Researcher: The target is adenosine 5'-phosphosulfate reductase, with this sequence: MTVLIDILKDHRTTEGAARAAHLSDAWEHLTAQEILQKAIHEQFVGDITLSSSFGADSAALLHMVGQIEPDLPVLFLDTDRHFFQTLQYRDELAARLGLKNVINLKADESEAADEDAKGTLWRTNPDACCDLRKVRPLSRFMDGYGAWISGRKRHQSATRAKLPIVEFDGRHFKINPLATWTSDDVEAYFKNHDLPPHPLVEQGFPSIGCFTCTKPVAAGEDARSGRWAGTEKVECGIHNPIYGGDGI

The starting binder is a nanobody: QVKLEESGGGSVQTGGSLRLTCAASGRSFRYLSFGWFRQAPGKEREFVSGINVRGEPTGYADSVKGRFTISRDNAKNTVDLQMNSLKPEDTAIYYCAAKEGIRGLRREEAYLYWGQGTQVTVSS

The two are predicted to dock like this:
Amino acid sequence: MTVLIDILKDHRTTEGAARAAHLSDAWEHLTAQEILQKAIHEQFVGDITLSSSFGADSAALLHMVGQIEPDLPVLFLDTDRHFFQTLQYRDELAARLGLKNVINLKADESEAADEDAKGTLWRTNPDACCDLRKVRPLSRFMDGYGAWISGRKRHQSATRAKLPIVEFDGRHFKINPLATWTSDDVEAYFKNHDLPPHPLVEQGFPSIGCFTCTKPVAAGEDARSGRWAGTEKVECGIHNPIYGGDGI
Amino acid sequence: QVKLEESGGGSVQTGGSLRLTCAASGRSFRYLSFGWFRQAPGKEREFVSGINVRGEPTGYADSVKGRFTISRDNAKNTVDLQMNSLKPEDTAIYYCAAKEGIRGLRREEAYLYWGQGTQVTVSS
Repeated sequence: MTVLIDILKDHRTTEGAARAAHLSDAWEHLTAQEILQKAIHEQFVGDITLSSSFGADSAALLHMVGQIEPDLPVLFLDTDRHFFQTLQYRDELAARLGLKNVINLKADESEAADEDAKGTLWRTNPDACCDLRKVRPLSRFMDGYGAWISGRKRHQSATRAKLPIVEFDGRHFKINPLATWTSDDVEAYFKNHDLPPHPLVEQGFPSIGCFTCTKPVAAGEDARSGRWAGTEKVECGIHNPIYGGDGI
Repeated sequence: QVKLEESGGGSVQTGGSLRLTCAASGRSFRYLSFGWFRQAPGKEREFVSGINVRGEPTGYADSVKGRFTISRDNAKNTVDLQMNSLKPEDTAIYYCAAKEGIRGLRREEAYLYWGQGTQVTVSS
């Protein structure tokens, strides 16, 4: 029994990794929109969702999804730690882009009461805070799906430099349609489609997460340097086991 | 944010048929999976049938196989349960439920949205 179960799991992991590599190779030179069209309407029909932080760069990917499939589930990890400006921006942007299926994922109330009764976990143990408020809610939701889309880009950190277009983590496929995009590509997309910027971007927040873990960044510094400043944390755990954190 | 309303319940004699309809509103119907559950007096609520995002029936309880058919209509935002060859044992409150995603339709705890239920009574 146990040996058979292990053999079946090994085959699924191997098949998933092979499929991800094949799709990555096939899609490497496609536009982000072509990648999204193939993922949503061909490869993962009804089995794919999009996670978004509704942050500084998020409107580009959200606009594309709104054009391709406005009914696609768009997941917002509602940590109760977001800037008010982000919550307001989420609602306004979703309405403007015609997104019909924005889903706010919250921490389990019982777990939050037990593990973060005082609301200070973000300060005392940021990893545990992200696990409680992002990783667990996302993991429970993703039990219903085989794939999800993220806005991760190769230039955002050293940990993302080798980010493939499609990856498989043993349970889920992850689609990174913007993997090859630069900051200039994002800026051009915003301009070309008249997308509203996040209100905090002009205030020095080029990478926006929870208000408890986000600080303004000086001009010319790395956009993610304001995330978890003063700690060794550089990524959120929602992309474990392979990649931590993201800017969405 | 998803609201479900069942209709089509009522009383019928053994061997009769009923068609239950679940009307859904709110979040995008096309990306929800649905289940029918039932609860007889004094018993635990049990799974009856499920239909996934792609419109594929994904299961029937053994007690209803061959007699009940689940279907969905994305244009009308409805899920139907056609119940044929009804038996007194089918007497229960029938609940429509909805969940996110294409997987795990037999697990009652995976369903986040529930209707108020509709009574089905099958007399001898």

How does it sit?

Modeller: Every structure and outcome here is a computed prediction, untested by experiment. Numbering is sequential along each chain, with no antibody scheme.

In the binder's CDR1, Arg30 forms salt bridges with target Glu69 and Asp71, while Tyr31 lies against both and against Leu72 and Pro73 in the same loop. Binder Ser28 hydrogen-bonds to target Asp71, and binder Arg27 rests on target Asn101 and Ile103. From CDR2, Arg54 hydrogen-bonds to the backbone of target Val45. In CDR3, Glu100 touches target Ile103 and Phe141, Gly101 and Ile102 make backbone hydrogen bonds to target Tyr145 and Gly144, and Arg103 pairs with target Asp47.

Researcher: What happens with Arg103Ala in the binder's CDR3?

Modeller: The predicted effect is strongly negative. The arginine forms a salt bridge with target Asp47 and lies along Gly144 and Tyr145. With alanine, the nanobody has no reliable placement. A methyl group offers neither the charge nor the reach, which probably explains the loss, and the starting design stays.

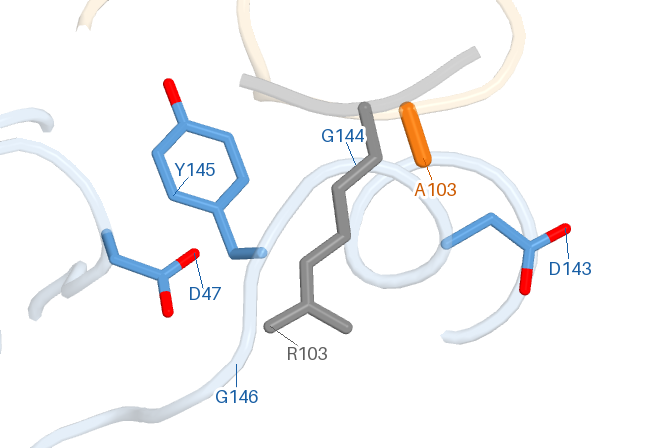
Arg103Ala near target Asp47, Gly144 and Tyr145, with the old side chain gray, the new one orange and target residues blue. The close-ups each come from a single predicted structure, whose polar contacts are dashed; a bond that most other predictions lack is treated as absent in the text.

Researcher: How about Thr58Ala in CDR2 together with Glu100Pro in CDR3?

Modeller: The calculation favors the pair, and both carry forward into the best design so far. Position 58 makes no consistent contact either way. Pro100 keeps the glutamate's contact with target Phe141, though both it and binder Arg27 lose touch with target Ile103. Proline may suit these hydrophobic neighbors better than a charged group, and may stiffen the loop, but neither replacement can be credited alone.

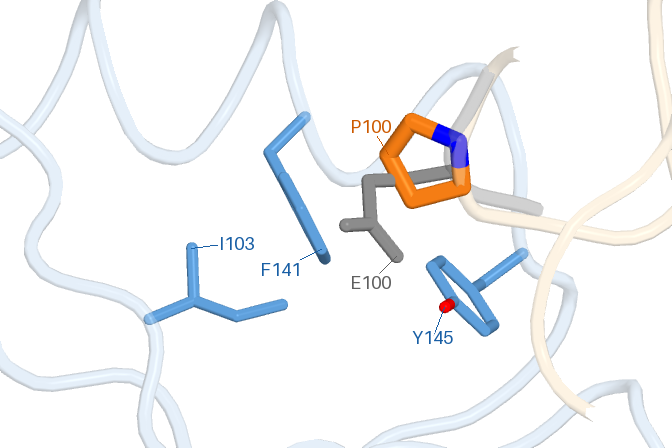
Glu100Pro beside target Ile103, Phe141 and Tyr145.

Researcher: What does Pro57Ile do in CDR2?

Modeller: Its predicted effect is neutral, so it is not kept. Neither side chain engages the target consistently, so isoleucine seems to have nothing to press against.

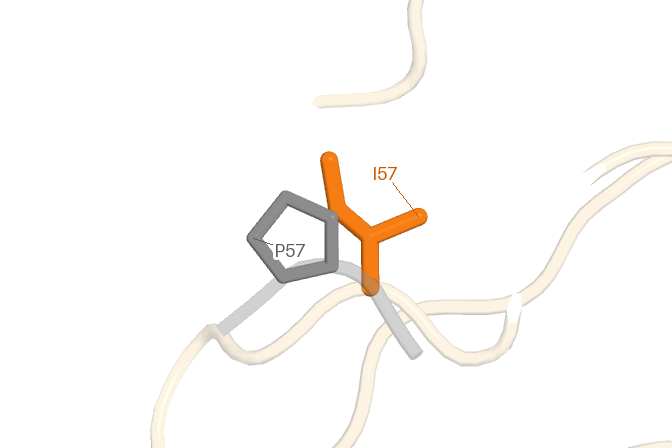
Pro57Ile, with no target residue near enough to be drawn.

Researcher: And Val53Leu, in the same loop?

Modeller: That is strongly disfavored by the calculation, and valine stays. Both residues rest against target Gly46, and binder Pro100 even gains contact with target Ile103, so the contacts do not explain the result. Possibly the longer leucine fits less well than compact, beta-branched valine.

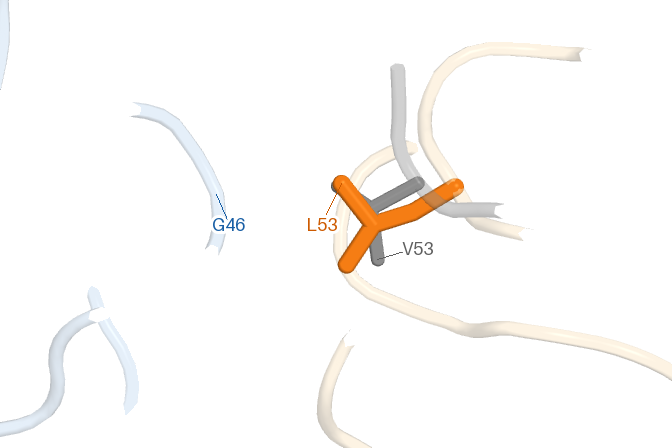
Val53Leu next to target Gly46.

Researcher: Back in CDR3, how does Arg103Tyr fare?

Modeller: The predicted effect is negative, and arginine remains. Tyrosine preserves the packing against target Gly144 and Tyr145 and the backbone hydrogen bond to Gly144, and binder Pro100 picks up target Ile103. What disappears is the salt bridge to target Asp47. Taken with alanine, this suggests that a large side chain does part of the job here and positive charge adds to it.

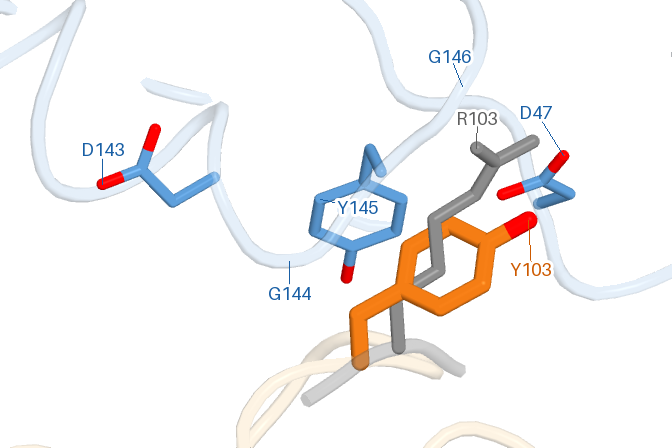
Arg103Tyr with target Asp47, Gly144 and Tyr145.

Researcher: What comes of Tyr31Asp in CDR1 with Pro100Gly in CDR3?

Modeller: A large negative effect is predicted, and both are dropped. Tyr31 covers target Glu69, Asp71, Leu72 and Pro73, and Pro100 touches target Phe141, but the variant has no dependable docked position. Aspartate could be repelled by that acidic loop, and glycine could loosen CDR3. This step cannot separate the two.

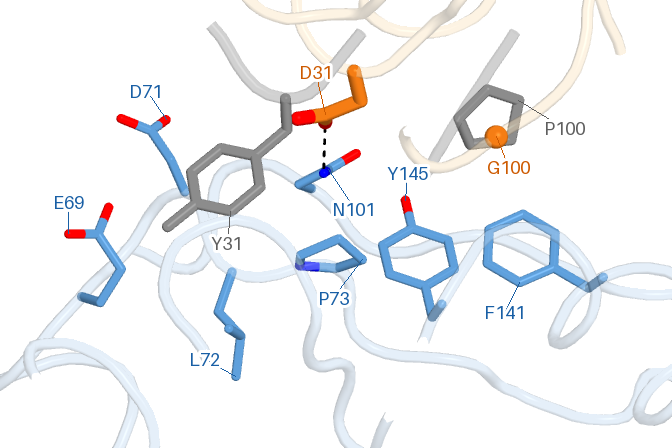
Tyr31Asp and Pro100Gly, with the target's Glu69 to Pro73 loop and Phe141.

Researcher: Suppose CDR1 takes Arg27Gly and Tyr31Thr.

Modeller: The calculation disfavors them, so neither stays. In the best design so far, Arg27 hydrogen-bonds to the backbone of target Val102, and glycine gives that up. Thr31 still touches target Asp71 and adds a hydrogen bond to Asn101, but misses Glu69, Leu72 and Pro73. The new bond apparently does not make up for the combined losses.

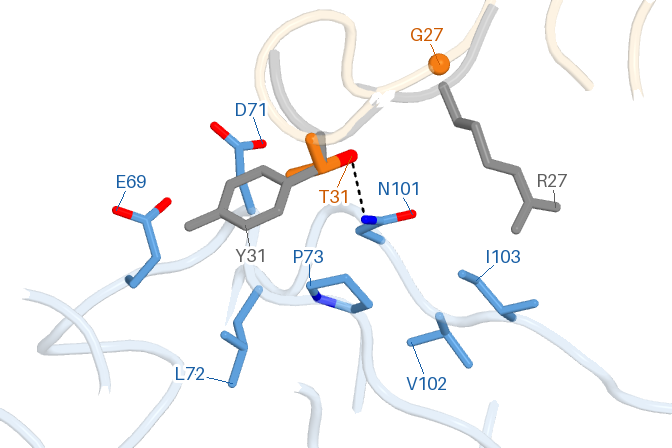
Tyr31Thr and Arg27Gly near target Asp71, Asn101 and Val102.

Researcher: What about Ala110Leu in CDR3?

Modeller: Its predicted effect is strongly positive, and it joins the best design so far. Alanine has no stable contact, whereas leucine reaches Arg140 and Asp143 on a target helix. Charged residues have hydrocarbon portions too, and a nonpolar side chain can lie against them. Other contacts appear as well: binder Arg107 with target Asp143, binder Pro100 with target Ile103, and binder Leu112 with Leu105 on the same target strand. Leucine may therefore help seat the whole loop.

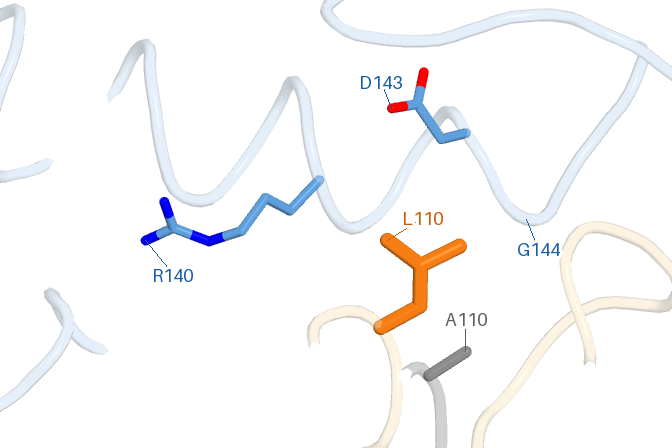
Ala110Leu beside target Arg140, Asp143 and Gly144.

Researcher: How does that design respond to Arg107Ser, also in CDR3?

Modeller: The replacement is disfavored by the calculation and set aside. Arg107 both leans on target Asp143 and forms a salt bridge with it, while the short, neutral serine does neither. Binder Leu110 also loses target Arg140, and binder Leu112 loses target Leu105, suggesting that the arginine helps hold its neighbors in place.

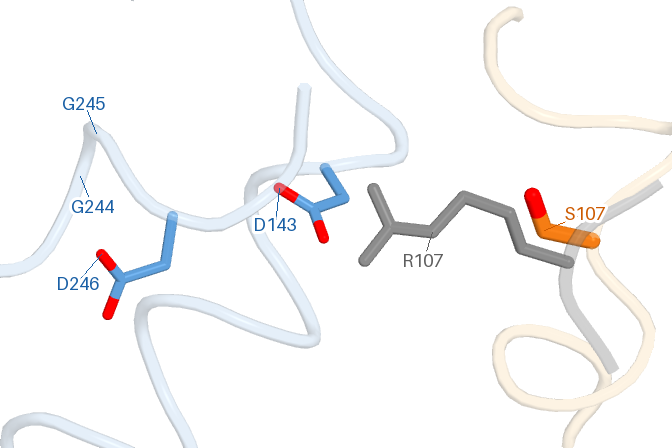
Arg107Ser with target Asp143 and Gly244 to Asp246.

Researcher: And Tyr31Arg in CDR1?

Modeller: The predicted effect is large and negative, so tyrosine stays. Its packing across target Glu69, Asp71, Leu72 and Pro73 gives way to a complex that cannot be modelled with confidence. Although the loop is acidic, opposite charge is apparently no substitute for a flat ring. With only one replacement in this step, the loss traces to position 31.

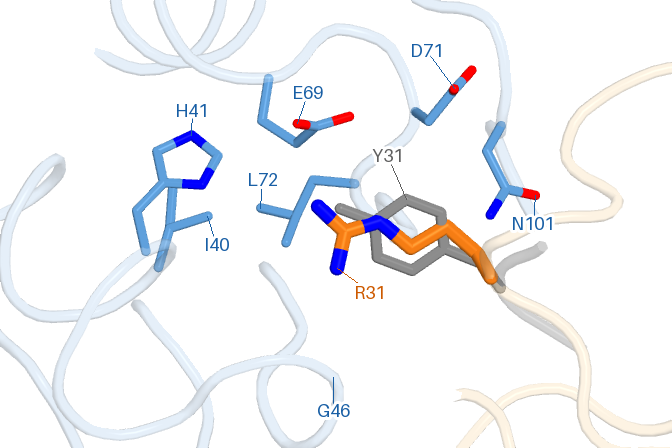
Tyr31Arg near target Glu69, Asp71 and Leu72.

Researcher: What if CDR3 takes Pro100Gly and Gly104Tyr?

Modeller: The calculation disfavors this combination, and it is discarded. Pro100 by now nestles against target Ile103, Phe141 and Tyr145, whereas glycine only grazes target Gly144 and Tyr145. Tyr104 reaches target Asp143, where the original glycine has no lasting contact. Lost hydrophobic packing may outweigh that gain, though the tyrosine could carry its own cost.

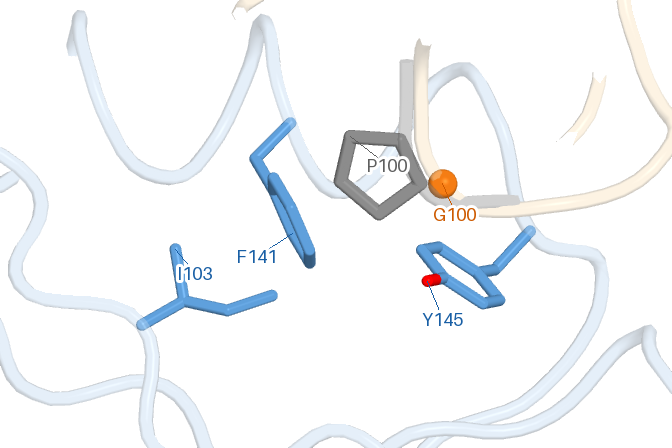
Pro100Gly with target Ile103, Phe141 and Tyr145.

Researcher: How does Arg107Lys compare?

Modeller: It has a negative predicted effect, and arginine is retained. Lysine keeps the salt bridge to target Asp143 but not the packing against it, and binder Leu112 slips away from target Leu105. Considering serine too, charge alone seems insufficient, and arginine's broad, flat guanidinium group probably contributes to the fit.

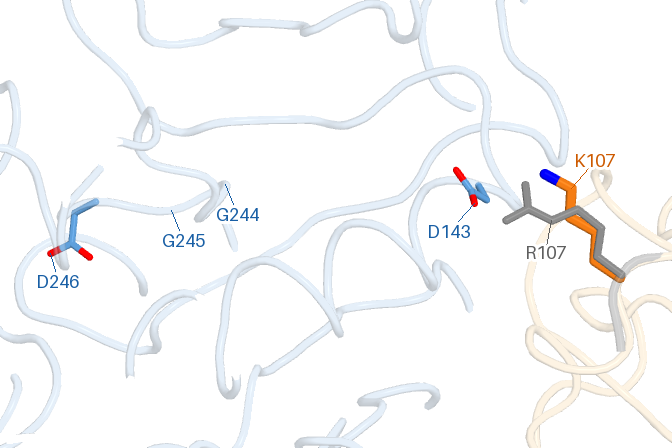
Arg107Lys near target Asp143 and Gly244 to Asp246.

Researcher: What follows from Ser28Gly in CDR1 plus Pro57Ile in CDR2?

Modeller: The predicted effect is about neutral, and the best design so far is unchanged. Ser28 rests on target Asn101, which glycine only brushes, and position 57 again stays clear of the target. Binder Leu112 loses target Leu105 here too, so neither that contact nor the serine's looks essential.

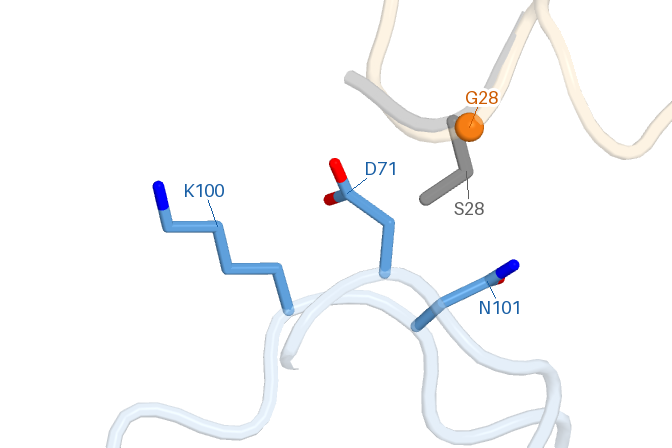
Ser28Gly beside target Asp71, Lys100 and Asn101.

Researcher: And Tyr31Leu in CDR1 with Glu109Ile in CDR3?

Modeller: They are strongly disfavored by the calculation, and neither is adopted. Leu31 keeps target Glu69 and Asp71 but loses Leu72 and Pro73. Ile109 settles against target Arg140, which the glutamate hardly reaches. Binder Ser28 leaves target Asn101, and binder Leu112 shifts from target Leu105 to Ile103. Losing the ring's coverage would fit the other variants at position 31, but removing a negative charge near target Arg140 may also matter.

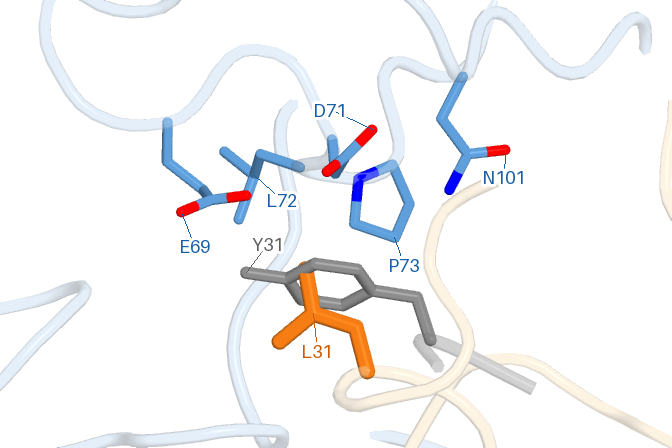
Tyr31Leu against target Glu69, Asp71, Leu72 and Pro73.

Researcher: What do Arg103Leu and Leu112Gly do in CDR3?

Modeller: Their predicted effect is strongly negative, so both are left out. Arg103 pairs with target Asp47, hydrogen-bonds through its backbone to Gly144 and lies along Gly144 to Gly146, while Leu112 touches target Leu105. The variant has no trustworthy placement. Losing the arginine is a plausible cause given the earlier steps, but the glycine's share is unknown.

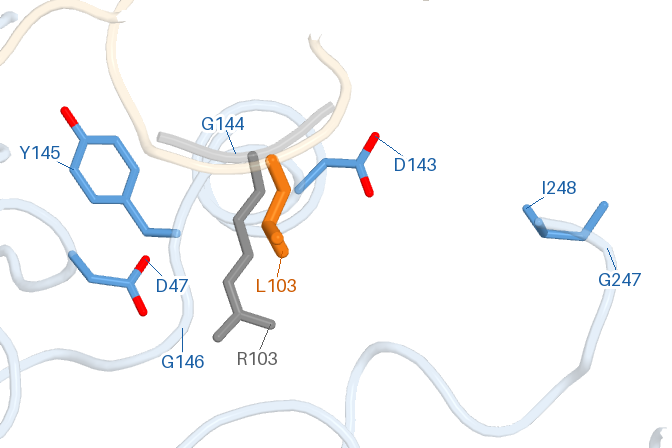
Arg103Leu with target Asp47 and Asp143 to Gly146.

Researcher: Which design is best overall?

Modeller: The one carrying Thr58Ala, Glu100Pro and Ala110Leu. The calculation strongly favors it over the start, and its interface is predicted with confidence. Its sequence is: QVKLEESGGGSVQTGGSLRLTCAASGRSFRYLSFGWFRQAPGKEREFVSGINVRGEPAGYADSVKGRFTISRDNAKNTVDLQMNSLKPEDTAIYYCAAKPGIRGLRREELYLYWGQGTQVTVSS

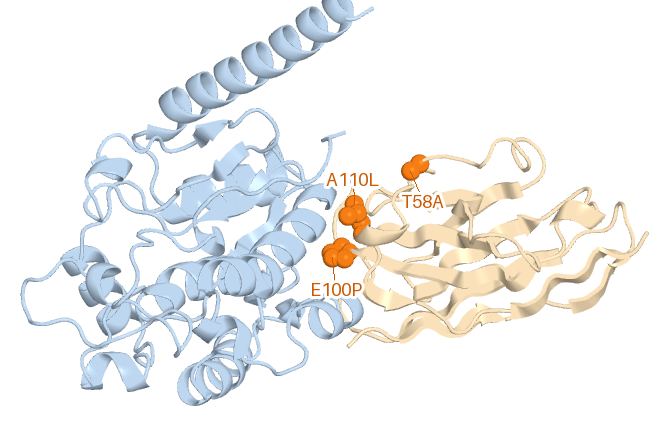
The whole final complex, with the target pale blue, the binder pale orange and side chains that differ from the start as orange spheres.

Researcher: So what does this target want from a binder?

Modeller: The predictions favor an interface carried by CDR1 and CDR3. In CDR1, they favor tyrosine at 31, spread over the target's Glu69 to Pro73 loop. In CDR3, they favor arginine at 103 for target Asp47, arginine at 107 for target Asp143, and leucine at 110 against the helix bearing target Arg140. Binder Pro100 appears to suit target Ile103, Phe141 and Tyr145, although it is never changed alone. The binder's Arg30 salt bridges, Arg54 hydrogen bond and backbone bonds from Gly101 and Ile102 are also present in the final model, but no step tests them.

The calculation argues against removing the ring at binder position 31, replacing the arginine at 103 or 107, even with lysine at 107, and enlarging Val53 to leucine. Both pairs containing glycine at 100 are disfavored too, while binder positions 28 and 57 seem to tolerate the replacements tried.